Antibody Fv design against bacterial acylphosphatase

The starting design was an antibody Fv, a heavy and a light variable domain, modelled against one face of a bacterial acylphosphatase. Every structure and binding outcome described here came from computational prediction, and none was measured.

Target sequence: MSAERLRRVHGVVHGFVQGVGFRAYARRQAATCGVSGWVRNRADGAVEFCAEGSVTAVEEYLTAMRRGPGYSEVEQVAVLKDEFIELPSGNGFEIRF

Starting design: VH: QVQLQQSDAELVKPGASVKISCKASGYTFTERHMHWVKQKPEQGLEWIGYIFPGDGDTKYNEKFKGKATLTADKSSSTAYMQLNSLTSEDSAVYFCKMGPFGYWGQGTTLTVSS VL: DIVMTQSQKFMSTSLGNRVSVTCKASQNVGNGVAWFQQKPGQSPKTLIYSNSQRRSGVPDRFTGSGSGTDFTLTINNVQSEDLAEYFCQQASKGPLTFGGGTKLEIK

A model of the two together, with the target as the first chain:
Amino acid sequence: MSAERLRRVHGVVHGFVQGVGFRAYARRQAATCGVSGWVRNRADGAVEFCAEGSVTAVEEYLTAMRRGPGYSEVEQVAVLKDEFIELPSGNGFEIRF
Amino acid sequence: QVQLQQSDAELVKPGASVKISCKASGYTFTERHMHWVKQKPEQGLEWIGYIFPGDGDTKYNEKFKGKATLTADKSSSTAYMQLNSLTSEDSAVYFCKMGPFGYWGQGTTLTVSS
Amino acid sequence: DIVMTQSQKFMSTSLGNRVSVTCKASQNVGNGVAWFQQKPGQSPKTLIYSNSQRRSGVPDRFTGSGSGTDFTLTINNVQSEDLAEYFCQQASKGPLTFGGGTKLEIK
Repeated sequence: MSAERLRRVHGVVHGFVQGVGFRAYARRQAATCGVSGWVRNRADGAVEFCAEGSVTAVEEYLTAMRRGPGYSEVEQVAVLKDEFIELPSGNGFEIRF
Repeated sequence: QVQLQQSDAELVKPGASVKISCKASGYTFTERHMHWVKQKPEQGLEWIGYIFPGDGDTKYNEKFKGKATLTADKSSSTAYMQLNSLTSEDSAVYFCKMGPFGYWGQGTTLTVSS
Repeated sequence: DIVMTQSQKFMSTSLGNRVSVTCKASQNVGNGVAWFQQKPGQSPKTLIYSNSQRRSGVPDRFTGSGSGTDFTLTINNVQSEDLAEYFCQQASKGPLTFGGGTKLEIK
């Protein structure tokens, strides 16, 4: 029996967030926070991500996404899905193109 | 809505220091980077650096290291830029702004004159 | 440092015309470009960010386009209040750098 719950968030970062090193920042923050998942640029100018890990790790990651790298301007992080999961879906954190 | 109110114009002598303030309202001060920009007439705009008020993290344009020091006071929602060892080349209008392209303060004119 | 070049320092046009202000980056900056308007005696105002995204409250006659190294701010149906200097800026790599500006006059 496990007392630890895993969390997965699917989100979209709106604002001045493409072409500012956001995806590299997102990968660095994933390593720092201890989350796995992915990040990609969307055609509409937003950055889309998925992050999974402990409840605390995912919350720290969401805070990092709201901050963004110093050259960015994050206007909103829209959470499309936020759920508890029982098993991790993968490992590592990748930049998708 | 978002407002950045900068301190008044300054007239100072060479060699002095000055501290320009930028009071923020209309957003959560600790959650946005505050940038500083120098504008000289006919010479355009130069980026000085940023501070993240939430944790005090800073990054400077190499040209301004040692010249500018960026700080923030979370309790008053005010960012500061101190300029040291002033020369006539520091005479300019200085802007704070929220984010790299964000809302701009009204500017603070600094005149360095003997 | 990435150099942003606005080759036209001055432009003159008539009300209702379309004008294009160009900006060239010395290396690829992706979508990391913004455009500012600075009217005489005022602080800059952000018009466009992320190359083509209009800031809230900016008229739709202002559009941004381009990619990589070549960027254009297009002003359709120029109005008398468009008398200003226009700057591009990149935020792809530090230090952040600005174009030299293009002053637009209305005949």

Binder residues carry the prefix H: (heavy) or L: (light), and target residues have no prefix. Numbering runs sequentially along each chain and follows no antibody scheme.

The heavy chain lay over the end of a target helix and the loop after it. H:D55 and H:D57 formed salt bridges with R67, while H:H35 and H:R32 hydrogen-bonded to the backbones of G70 and V74. Y71 rested against H:W47, H:Y50, H:K59, H:P100 and L:L96. F16 met both chains, through H:P100, H:F101, L:Y49, L:S50 and L:A91. E73 paired with L:R55 and the backbone of H:G102, and L:N31 hydrogen-bonded to Q18.

Each round was compared with the working design, meaning the best one found up to that point.

Round 1. L:G32→V put a branched side chain in CDR-L1, where the glycine had lightly touched F16, Q18 and G19. The mutation was predicted to diminish binding sharply and was dropped. The variant could not be placed on the target with confidence. Glycine has no side chain and can adopt unusual backbone angles, so valine may have crowded the target loop or distorted its own.

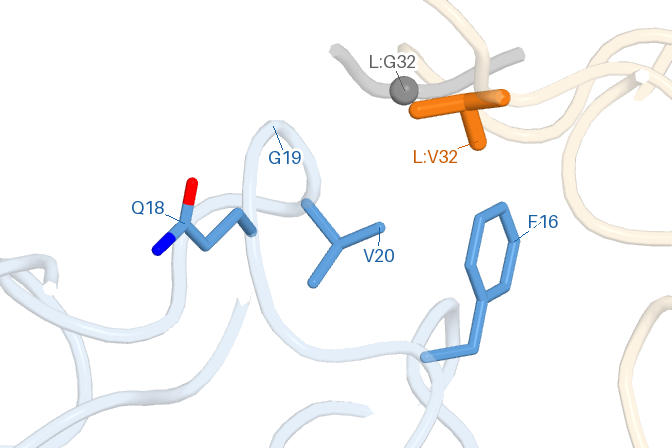
L:G32→V near F16, Q18, G19 and V20, with the old side chain in gray, the new one in orange and target residues in blue. Only one of the repeated predictions is pictured each time, with dashes for its possible hydrogen bonds; the text goes by what most predictions agree on, which may be fewer bonds.

Round 2. H:D55→Y replaced a CDR-H2 aspartate that formed a salt bridge with R67. Predicted binding was diminished, and the aspartate stayed. No reliable pose emerged, leaving the cause uncertain, but a large aromatic ring may have fitted poorly where a short polar group had met the arginine.

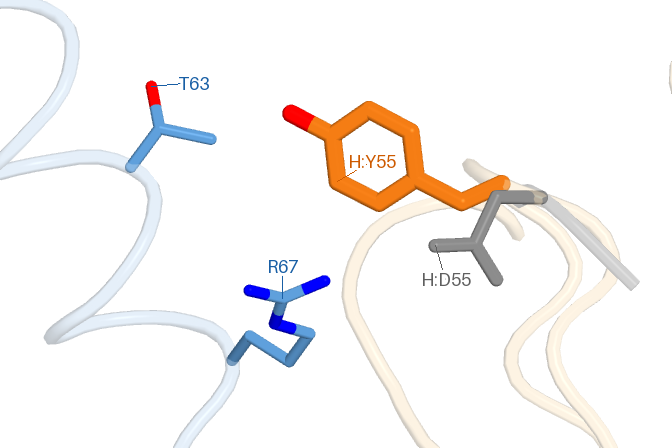
H:D55→Y with target residues T63 and R67.

Round 3. L:S92→I changed a CDR-L3 serine at the fringe of G19 and V20. This was predicted to diminish binding and was not kept. The model gave no trustworthy arrangement for the complex. A branched hydrocarbon may be a poor neighbour for this loop, since it cannot hydrogen-bond to exposed backbone.

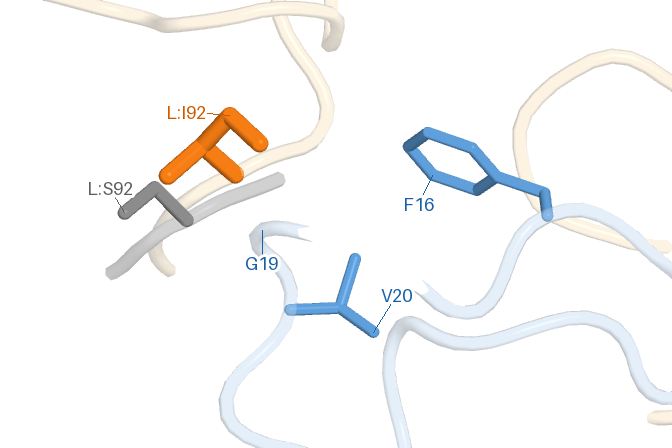
L:S92→I with F16, G19 and V20.

Round 4. H:E31→D shortened a CDR-H1 side chain that grazed R66, and L:S92→Y enlarged the serine beside G19 and V20. Together they were predicted to diminish binding greatly, and both were discarded. The pair yielded no dependable pose. Crowding by the tyrosine was plausible, but neither mutation was tested alone, so the loss could not be assigned to one of them.

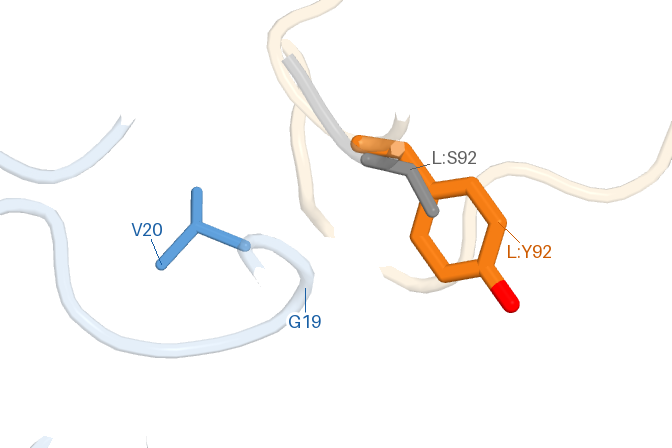
L:S92→Y with G19 and V20.

Round 5. H:R32→K altered the CDR-H1 residue bonded to the V74 backbone, and L:S50→N altered a CDR-L2 residue lying against F16. Predicted binding was essentially unchanged, so the working design stood. Lysine kept the V74 bond, and asparagine still packed on F16. Hydrogen bonds appeared from L:Y49 to E75 and from L:S92 to the G19 backbone, while H:P100 and L:Y49 lost their packing on F16. The gains and losses may have cancelled.

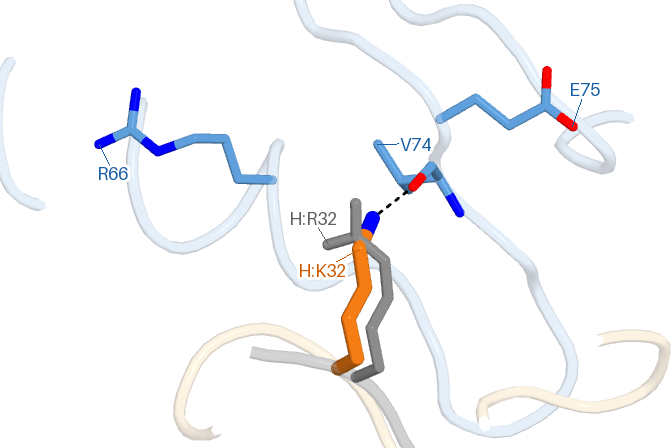
H:R32→K with R66, V74 and E75.

Round 6. L:V33→I lengthened a CDR-L1 residue that had no stable contact with the target. The prediction showed no appreciable change in binding, and valine was retained. Isoleucine only just reached F16, probably too lightly to matter.

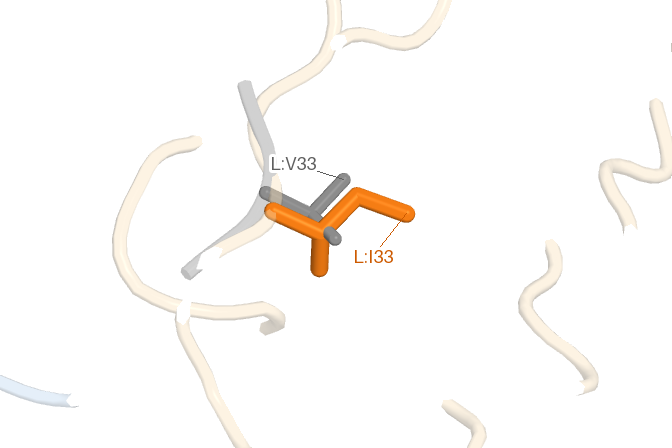
L:V33→I, with no target residue near enough to be drawn.

Round 7. L:G32→D introduced a negative charge at the glycine bordering F16, Q18 and G19. A steep drop in binding was predicted, and the mutation was rejected. As with valine, the pose was unresolved. Similar results from a polar and a nonpolar side chain suggested a problem of space or backbone shape more than of polarity.

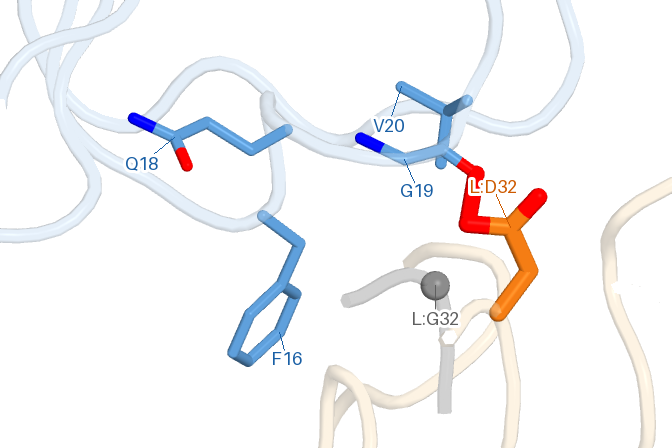
L:G32→D with F16, Q18, G19 and V20.

Round 8. H:F101→S removed a CDR-H3 aromatic ring that packed against F16. The change was predicted to boost binding and entered the working design. The serine hydrogen-bonded to E73. A small hydroxyl group is a good partner for a carboxylate, and F16 had other binder residues around it, so the new bond probably outweighed whatever the ring had supplied.

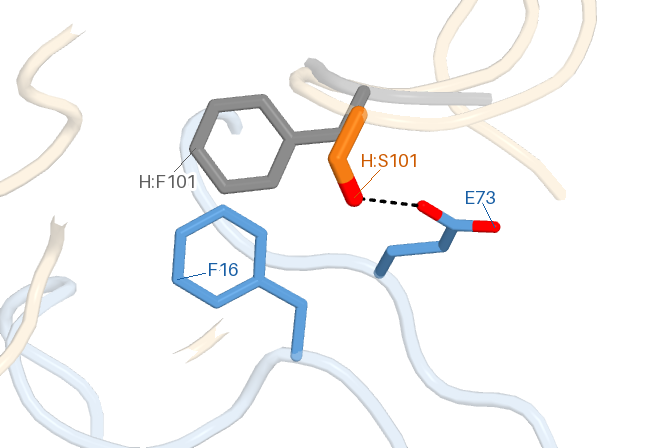
H:F101→S with F16 and E73.

Round 9. L:S92→V was made at the serine that loosely bordered G19, V20 and G21. It was predicted to diminish binding, so serine remained. Valine made only glancing contact with G19 and Y71. The backbone of L:G94 gained a hydrogen bond to Y71, but L:S50 lost its packing on F16. As with isoleucine, a branched nonpolar group seemed ill matched to the neighbouring loop backbone.

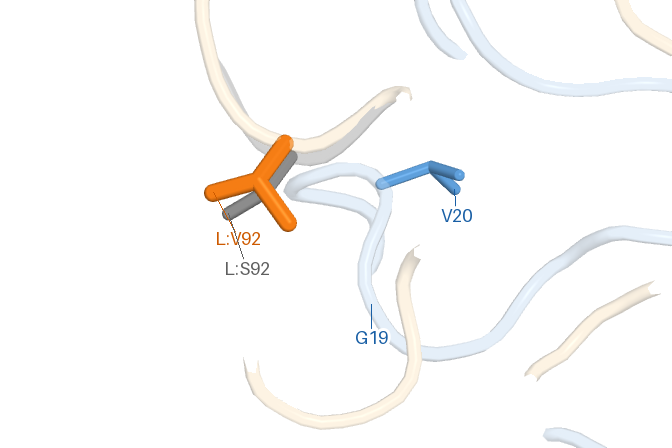
L:S92→V with G19 and V20.

Round 10. H:G99→Q and H:P100→A changed adjacent CDR-H3 residues. The glycine had only brushed E73, while the proline packed against F16, S72 and E73. The pair was predicted to boost binding, and both were carried forward. Glutamine hydrogen-bonded to the S72 backbone and lay against E73, alanine packed on Y71, and L:Y49 gained a hydrogen bond to E75. The amide may have satisfied exposed backbone while removal of the proline let the loop settle, but the two contributions were not separated.

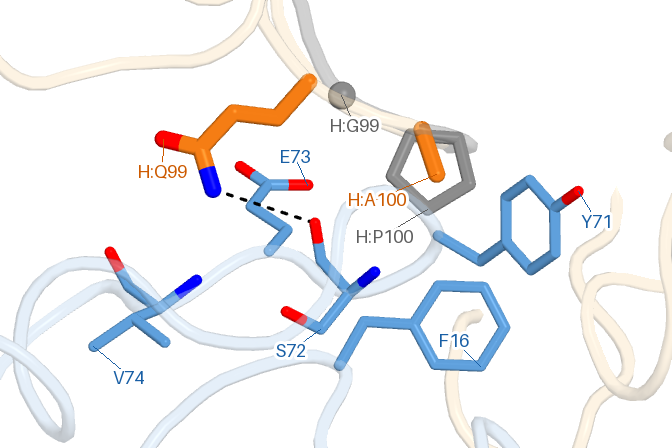
H:G99→Q and H:P100→A with F16, Y71, S72, E73 and V74.

Round 11. H:Y50→R replaced a CDR-H2 ring that rested on G70 and Y71, and L:G32→W placed the largest side chain at the glycine next to F16, Q18 and G19. Binding was predicted to diminish severely, and neither was adopted. No credible pose was found. Given the earlier results at L:G32, tryptophan could have accounted for this by itself, so the round said little about the arginine.

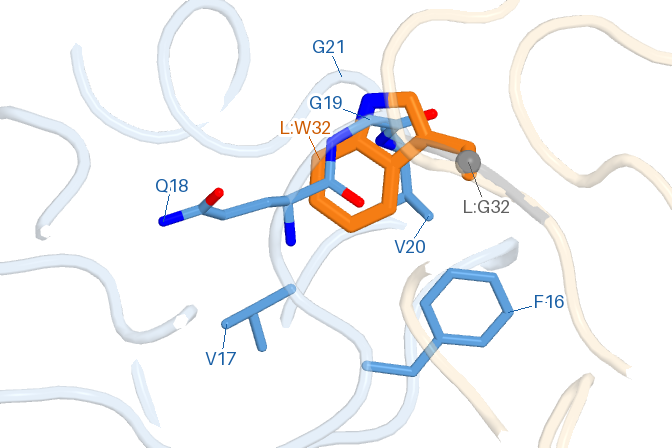
L:G32→W, with the variant laid onto the earlier design's pose, beside F16, V17, Q18, G19, V20 and G21.

Round 12. L:V29→I enlarged a CDR-L1 residue in marginal contact with G19. Predicted binding held about level, and the working design was left alone. Isoleucine touched G19 just as faintly, so the extra carbon apparently found nothing to pack against on the target.

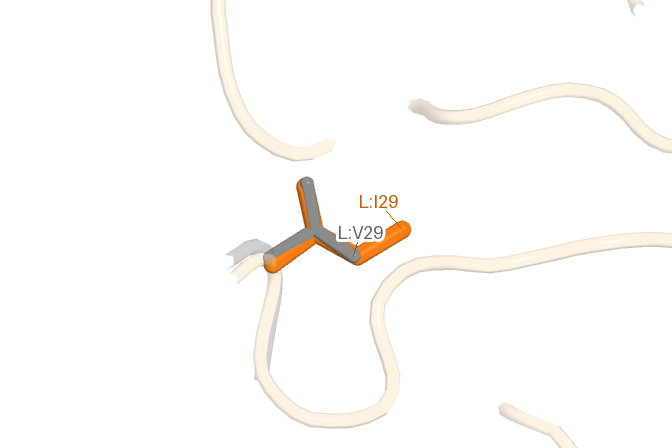
L:V29→I, with no target residue within drawing range.

Round 13. L:S50→P changed the CDR-L2 serine, which by then lightly touched G15, F16, V17 and Q18. The model predicted greatly diminished binding, and the proline was dropped. Although it packed on F16, L:N31 lost both its hydrogen bond and its packing with Q18, and L:A34 lost its packing on F16. Proline restricts the backbone and has no amide hydrogen, so it may have shifted the neighbouring CDR-L1 away from the target.

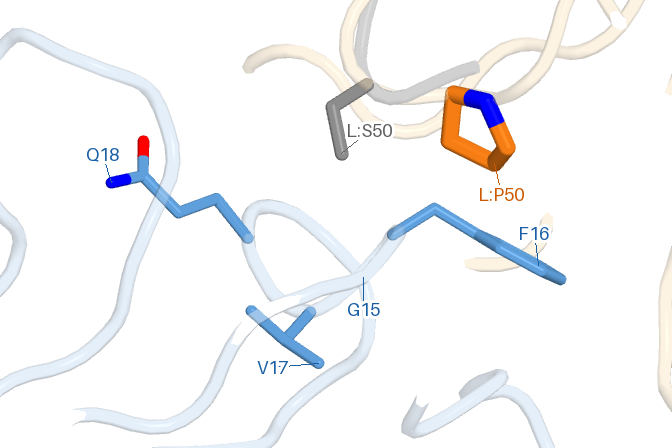
L:S50→P with G15, F16, V17 and Q18.

Round 14. H:D55→N neutralised an aspartate paired with R67 while preserving its size. This was predicted to leave binding much as it was, and aspartate was kept. Asparagine made only slight contact with R67, but H:H33 gained a hydrogen bond to that arginine, and H:K59 lost its packing on Y71. With H:D57 still present, this salt bridge appeared dispensable, which pointed to bulk as the likelier problem with tyrosine in round 2.

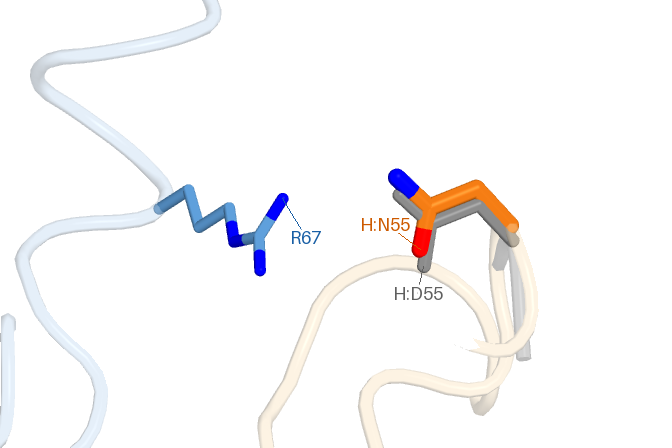
H:D55→N with R67.

Round 15. H:G102→D added an acidic side chain to the CDR-H3 glycine whose backbone hydrogen-bonded to E73. Little difference in binding was predicted, and glycine stayed. The aspartate had no lasting target contact. H:A100 also lost its packing on Y71, and H:S101 lost its contact with F16 and its hydrogen bond to E73. The contacts did not explain why these losses cost so little.

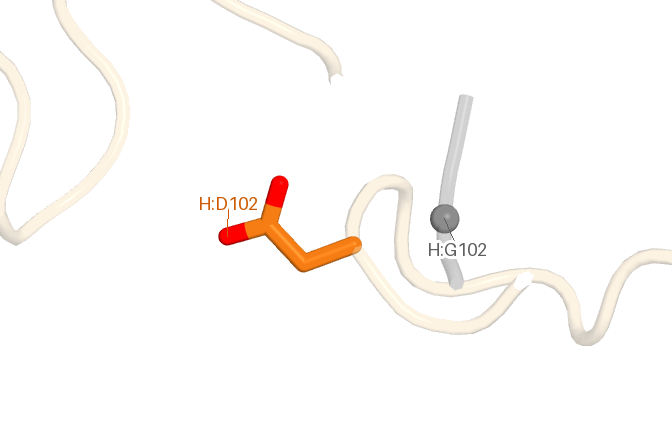
H:G102→D, with the old binder laid onto the new pose and no target residue close enough to show.

Round 16. L:S50→A removed the hydroxyl from the serine skirting G15, F16, V17 and Q18. The predicted effect on binding was negligible, so the mutation was not taken up. Alanine packed on F16. The hydroxyl thus seemed unnecessary, consistent with proline having acted through backbone shape.

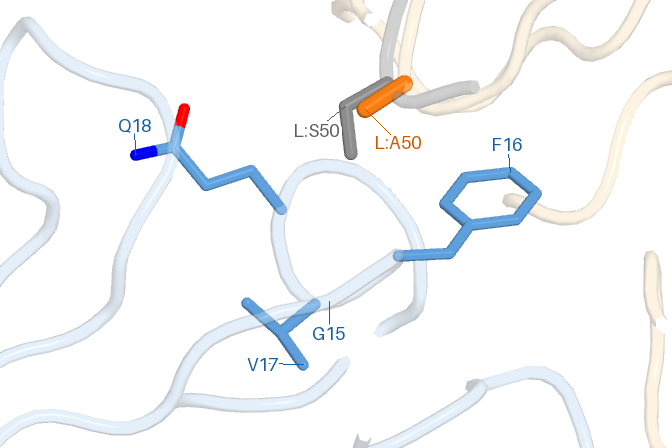
L:S50→A with G15, F16, V17 and Q18.

Round 17. L:S92→N put an amide at the serine that grazed G19 and V20. It was predicted to boost binding and became part of the working design. Asparagine hydrogen-bonded to the G19 backbone. It probably reached that backbone more readily than the shorter serine, while offering a polar group that valine and isoleucine lacked.

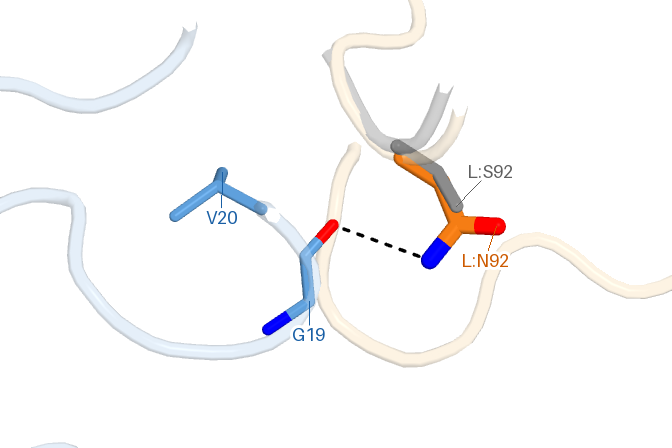
L:S92→N with G19 and V20.

Round 18. L:G32→I placed a branched hydrocarbon at the glycine adjoining F16, Q18 and G19. Predicted binding diminished drastically, and glycine was retained. The complex again had no well-defined pose. Every replacement tried here had behaved this way, supporting the inference that the site needed glycine's small size or flexibility.

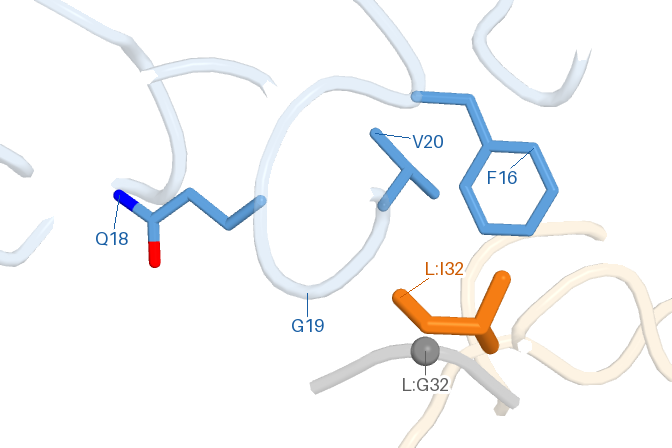
L:G32→I with F16, Q18, G19 and V20.

The best design overall was the one from round 17, carrying H:G99→Q, H:P100→A, H:F101→S and L:S92→N. It was predicted to bind far better than the start, and its interface was modelled with confidence.

Final design: VH: QVQLQQSDAELVKPGASVKISCKASGYTFTERHMHWVKQKPEQGLEWIGYIFPGDGDTKYNEKFKGKATLTADKSSSTAYMQLNSLTSEDSAVYFCKMQASGYWGQGTTLTVSS VL: DIVMTQSQKFMSTSLGNRVSVTCKASQNVGNGVAWFQQKPGQSPKTLIYSNSQRRSGVPDRFTGSGSGTDFTLTINNVQSEDLAEYFCQQANKGPLTFGGGTKLEIK

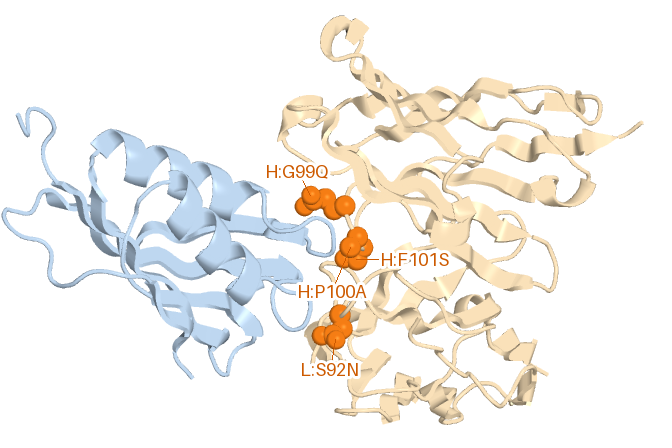
The whole final complex, with the target in pale blue, the binder in pale orange and side chains that differ from the start as orange spheres.

In the final model, the target's two aromatic residues were held by ring and small nonpolar side chains. F16 lay against L:A34, L:Y49, L:A91 and H:S101, and Y71 against H:W47, H:Y50, H:A100 and L:L96. Polar contacts surrounded them. R67 paired with H:D55 and H:D57, E73 with L:R55, H:S101 and the H:G102 backbone, Q18 with L:N31, and E75 with L:Y49. The backbones of R66, G70 and G19 bonded to H:R32, H:H35 and L:N92, respectively.

The predictions favored keeping that packing and adding modest polar side chains where the target offered a hydrogen-bond partner: serine at H:101 for E73 and asparagine at L:92 for the G19 backbone. Glutamine at H:99 and alanine at H:100 were favored as a pair. The predictions also favored glycine at L:32, a small residue such as serine or alanine at L:50, and aspartate or asparagine at H:55. They weighed against every side chain tried at L:32, proline at L:50, branched hydrophobic residues at L:92 and tyrosine at H:55.